The target is the HTH-type transcriptional regulator MgrA: MTAQPATPPLSAAQDNPLSWAVFTLARSHRALAASLLAPLGLFPGQELMLFQLWDCDGRSQKELGDLQKLDHSTVAKSVQRLERAGLVTRSRSSEDGRVTLVHLTHKGRALEQPVRAAWAELEERTAHSLSADQREVFATTAARLLAAIEATPPAPLLLNSVEASE

The starting design is a 75-residue minibinder: MTKDEVEDAIEEVVFYAMKGQKDKAYEKYDEFAKKLRAAFTDEKFIKSALDFAENGIQDGYMSMADLYKLVDKYL

The site centres on a target loop, Gly41 to Pro44, which includes Phe43. One helical stretch presents Arg27, Arg30, Ala31, Ala34 and Ala38, and another presents Lys77, Ser78, Arg81 and Arg84. All structures and binding effects here come from computation, not measurement. Mutations always refer to the binder, and the starting design is the first running best.

Say we introduce p.Glu7Asp, p.Tyr61Arg and p.Asp66Pro. Glu7 forms salt bridges with target Lys77 and Arg81, loop residue Tyr61 rests on target Arg30 and Ala31, and Asp66 has no lasting contact. Does binding rise, fall or hold? A large loss is predicted, and the variant is dropped. No reliable pose emerges. Arginine facing arginine, or proline within helix 4, could be responsible, but the effects cannot be separated.

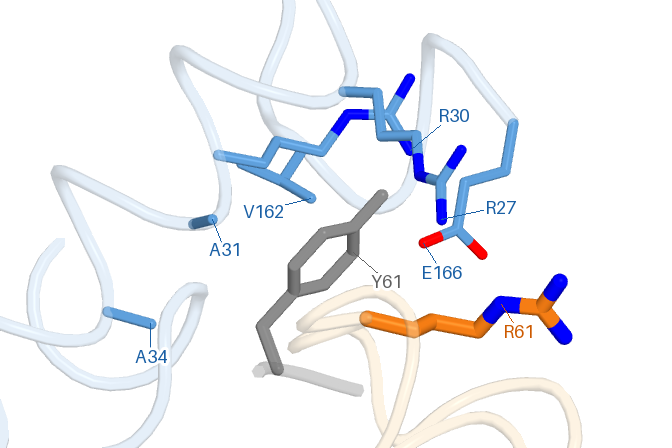
The p.Tyr61Arg variant overlaid on the earlier pose near target Arg27, Arg30, Ala31 and Ala34, with the old side chain gray, the new one orange and target residues blue. Here and below, any dashes link polar atoms that lie close in one sampled model; a bond that most other predictions lack is treated as absent in the text.

Phe15, in helix 1, lies against target Ala38, Gly41 and Phe43. Does p.Phe15Met compromise recognition? No, predicted recognition improves, making this the running best. Methionine keeps those partners, while binder Lys19 now meets target Ala38 and binder Asp4 packs against target Arg84. A flexible nonpolar chain probably fits this patch better than a rigid ring.

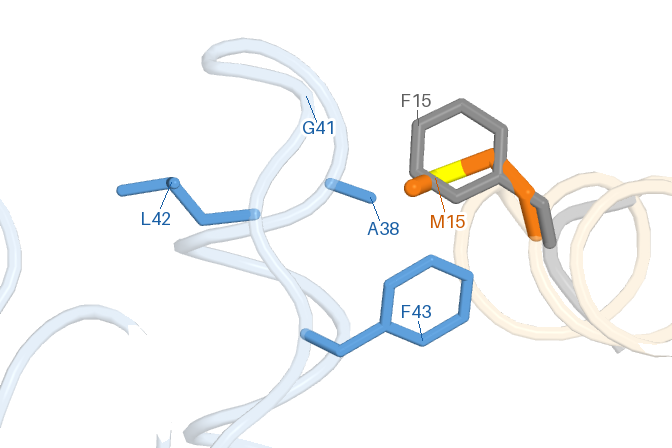
The p.Phe15Met site with target Ala38, Gly41, Leu42 and Phe43.

Asp51, in helix 3, makes no consistent target contact. Is the binder worse after p.Asp51Ser? No, it is predicted to bind about the same, and the running best stays. Serine also sits outside the interface, which probably explains the indifference.

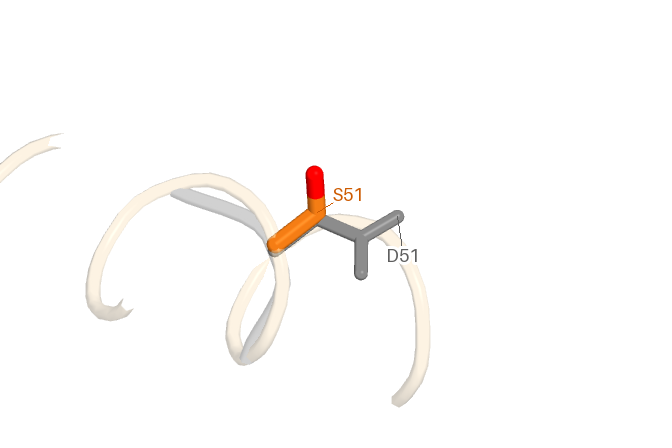
The p.Asp51Ser site, with no target residue close enough to draw.

Met15 covers target Ala38, Gly41 and Phe43. How does the p.Met15Asn variant compare with the running best? It is predicted to bind far more weakly and is discarded. Asparagine only grazes Ala38 and Phe43, and binder Asp4 stops packing against target Arg84. A short polar amide seems poorly suited to this nonpolar surface.

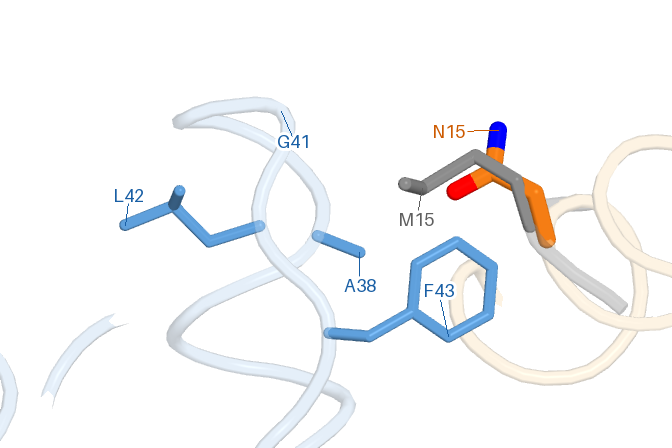
The p.Met15Asn site beside target Ala38, Gly41, Leu42 and Phe43.

Asp59, in helix 3, pairs with target Arg27 in the starting design but merely brushes target Ala31 in the running best. Does p.Asp59Glu hurt or help? It helps predicted binding and is carried forward. Glutamate forms a salt bridge with Arg27, probably because its extra methylene brings the charge within easier reach.

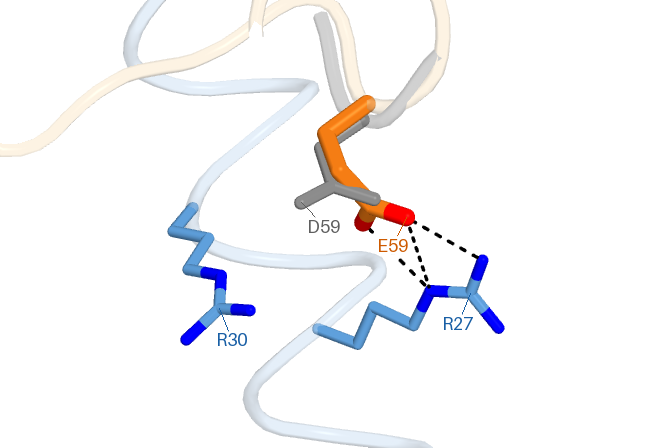
The p.Asp59Glu site with target Arg27 and Arg30.

Suppose we combine p.Asp4Glu, p.Tyr61Phe and p.Lys69Glu. Asp4 pairs with target Lys77, Arg81 and Arg84, Tyr61 now lies on target Arg30, Ala34 and Pro44, and Lys69 skims target Asp71 and Thr74. Is there a gain, a loss or no real change? The prediction is a loss, so none is kept. Phe61 retains the packing and Glu69 has no steady partner, while Glu4 forfeits the salt bridges. That is a plausible cause, though it is not isolated.

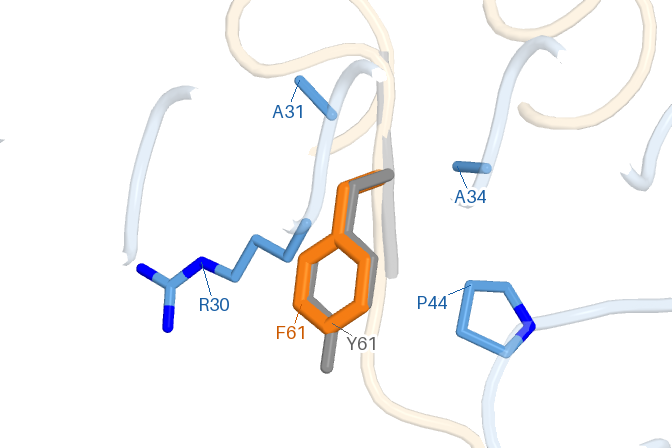
The p.Tyr61Phe site with target Arg30, Ala31, Ala34 and Pro44.

Glu7 pairs with target Lys77 and Arg81, Gln58 has no stable contact, and Glu59 pairs with target Arg27. Do p.Glu7Tyr, p.Gln58Asp and p.Glu59Asp together compromise recognition? Yes, predicted recognition suffers, and the running best stands. Tyr7 leans on Lys77 and Arg81 without offsetting their charge, Asp58 finds no partner, and Asp59 only grazes target Ala31. Lost salt bridges on both flanks probably contribute.

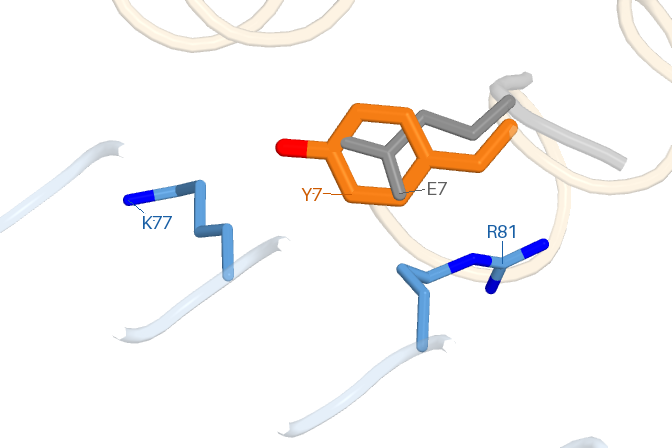
The p.Glu7Tyr site with target Lys77 and Arg81.

Glu11, in helix 1, rests on target Phe43 and forms a salt bridge with target Arg81, while Gln21 and Ala39 lie off the interface. Is the binder worse after p.Glu11Met, p.Gln21Lys and p.Ala39Ser? No, it is predicted to bind better, and all three enter the running best. Met11 packs against Phe43 and Arg81, whereas Lys21 and Ser39 make no steady contact. Nonpolar cover for Phe43 may outweigh the lost salt bridge, but no variant tests Met11 alone.

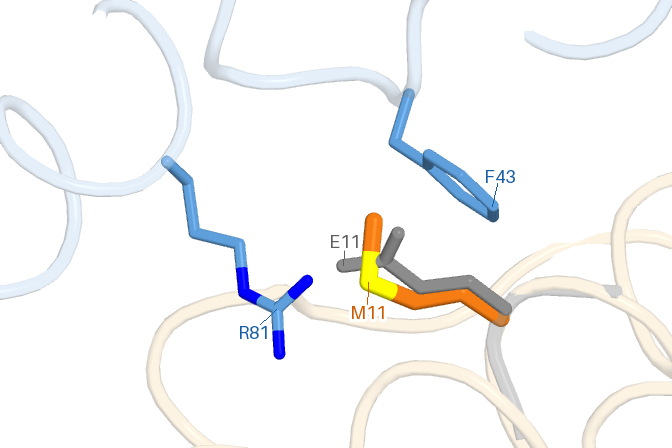
The p.Glu11Met site with target Phe43 and Arg81.

With Met15 still against target Ala38, Gly41 and Phe43, how does the p.Met15Pro variant compare? It is expected to bind more weakly and is set aside. Proline keeps only Phe43, binder Val14 loses that same residue, and binder Tyr61 loses target Ala34. Proline is short and lacks a backbone hydrogen-bond donor, so it may both underfill the patch and distort helix 1.

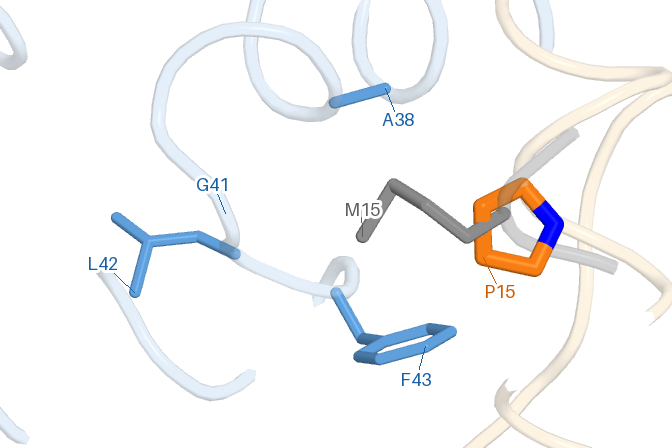
The p.Met15Pro site near target Ala38, Gly41, Leu42 and Phe43.

Glu7 bridges to target Lys77 and Arg81, Glu59 bridges to target Arg27, and Asp66 has no regular partner. Does combining p.Glu7Met, p.Glu59Asp and p.Asp66Asn hurt or help? It hurts predicted binding badly and is not kept. Met7 only packs on Arg81, Asp59 barely reaches target Ala31, and Asn66 makes no steady contact. Lys77 also loses binder Asp4, although it gains binder Asp72. Weakened charge pairing is the likely shared cause.

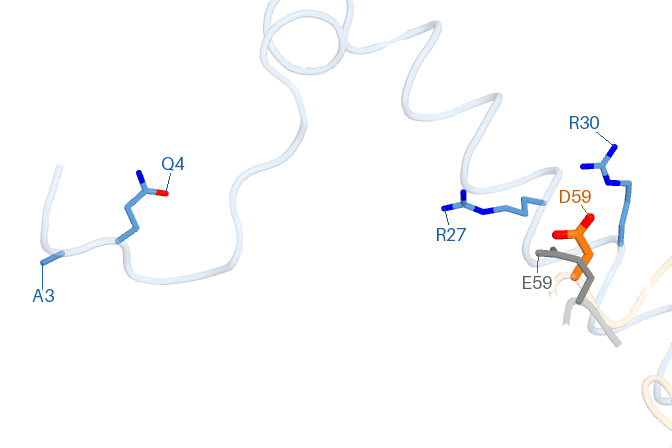
The p.Glu59Asp site with target Ala3, Gln4, Arg27 and Arg30.

Say we make p.Leu70Ile in helix 4, where leucine has no lasting target contact. Does binding rise, fall or hold? No real change is predicted, so Leu70 remains. Isoleucine is similarly nonpolar and also stays off the interface.

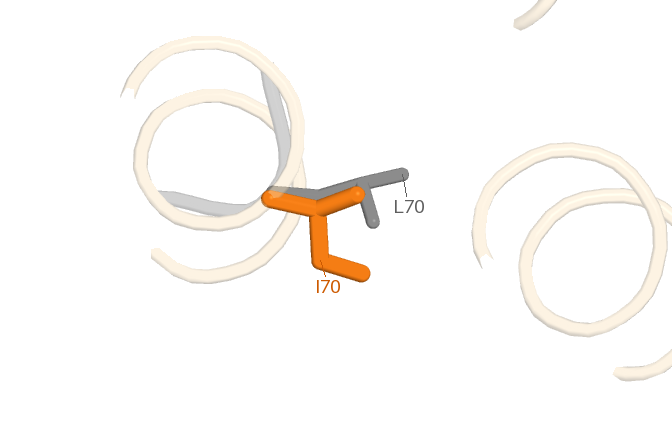
The p.Leu70Ile site, with no target residue near enough to show.

Loop residue Gly60 lightly touches target Ala31 and Ala34. Does p.Gly60Pro compromise recognition? Yes, predicted recognition declines, and glycine stays. Proline makes the same faint contacts, so these do not explain the loss. Its ring may restrict the turn between binder Glu59 and Tyr61.

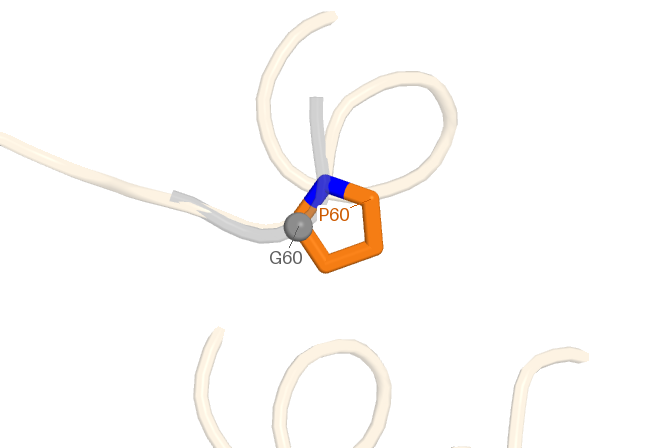
The p.Gly60Pro site, shown without target residues because none is close enough.

In helix 1, Glu7 pairs with target Lys77 and Arg81, Met15 covers target Ala38, Gly41 and Phe43, and Lys19 meets Ala38. Is the binder worse after p.Glu7Tyr, p.Met15Trp and p.Lys19Ile? Yes, it is predicted to bind far worse, and the variant is abandoned. It has no dependable pose. Crowding by tryptophan and the missing charge at position 7 are both possible reasons.

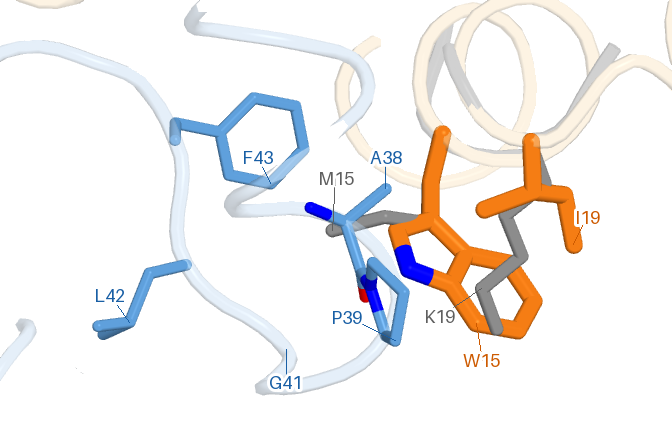
The p.Met15Trp and p.Lys19Ile side chains overlaid on the earlier pose, with target Ala38, Pro39, Gly41, Leu42 and Phe43.

Met18, in helix 1, nestles against target Ala34, Ala38 and Phe43. How does the p.Met18Trp variant compare with the running best? Its modelled binding is weaker, so Met18 stays. Tryptophan trades Ala38 for Pro44, while binder Val14, Tyr61 and Tyr68 lose target Phe43, Ala34 and Ser78, respectively. The bulky ring probably pushes neighbouring surfaces apart.

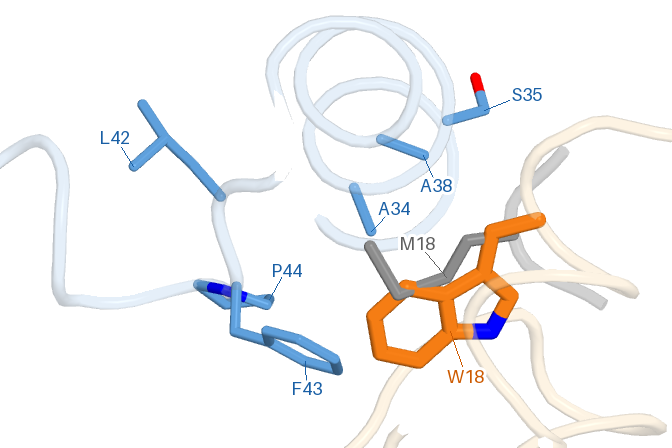
The p.Met18Trp site with target Ala34, Ser35, Ala38, Leu42, Phe43 and Pro44.

Met18 contacts target Ala34, Ala38 and Phe43, Glu59 pairs with target Arg27, and Met64 in helix 4 rests on Phe43. Do p.Met18Gln, p.Glu59Asp and p.Met64Ala together hurt or help? They hurt predicted binding severely and are dropped. Gln18 loses Ala38 but hydrogen-bonds to the target backbone at Ala34 and Leu42. Asp59 reaches Arg27 this time, Ala64 hardly touches Phe43, and binder Tyr61 shifts from target Pro44 to Ala31. Thinner nonpolar packing probably outweighs the new hydrogen bonds, though no single mutation can be blamed.

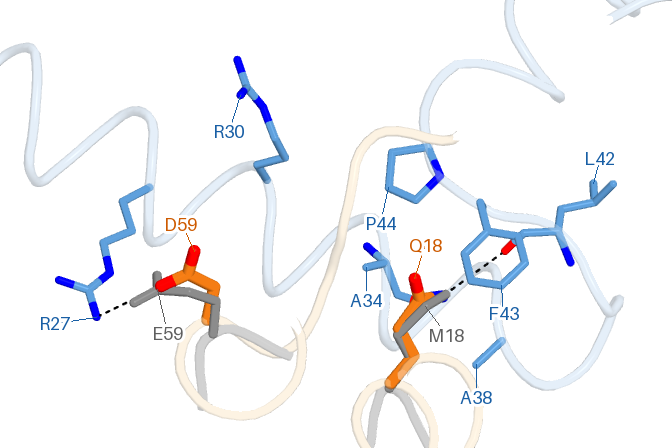
The p.Met18Gln and p.Glu59Asp sites with target Arg27, Arg30, Ala34, Ala38, Leu42, Phe43 and Pro44.

The overall best carries p.Glu11Met, p.Phe15Met, p.Gln21Lys, p.Ala39Ser and p.Asp59Glu. It is predicted to bind far better than the starting design, with a confidently modelled interface.

Its sequence is: MTKDEVEDAIMEVVMYAMKGKKDKAYEKYDEFAKKLRASFTDEKFIKSALDFAENGIQEGYMSMADLYKLVDKYL

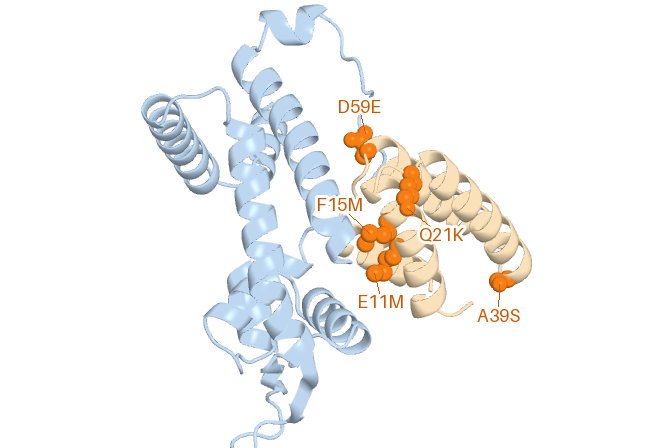
The final complex, with the target pale blue, the binder pale orange and side chains that differ from the start as orange spheres.

The predictions favor a nonpolar centre with acidic flanks. Binder Met11, Val14, Met15, Met18, Met62 and Met64 gather around target Phe43, with flexible methionine the best residue tried at positions 15 and 18. Binder Asp4, Glu7 and Asp8 meet the target's Lys77, Arg81 and Arg84 cluster, while position 59 does better with glutamate than aspartate opposite Arg27. Binder Tyr61 and Tyr68 add aromatic packing near target Arg30 and Arg81, respectively.

The predictions disfavor bulky rings or short polar side chains at the centre, and proline at positions 15 and 60. Variants that alter Asp4 or Glu7 also fare worse, although each carries other mutations. The single substitutions tried away from the interface, at positions 51 and 70, make little predicted difference.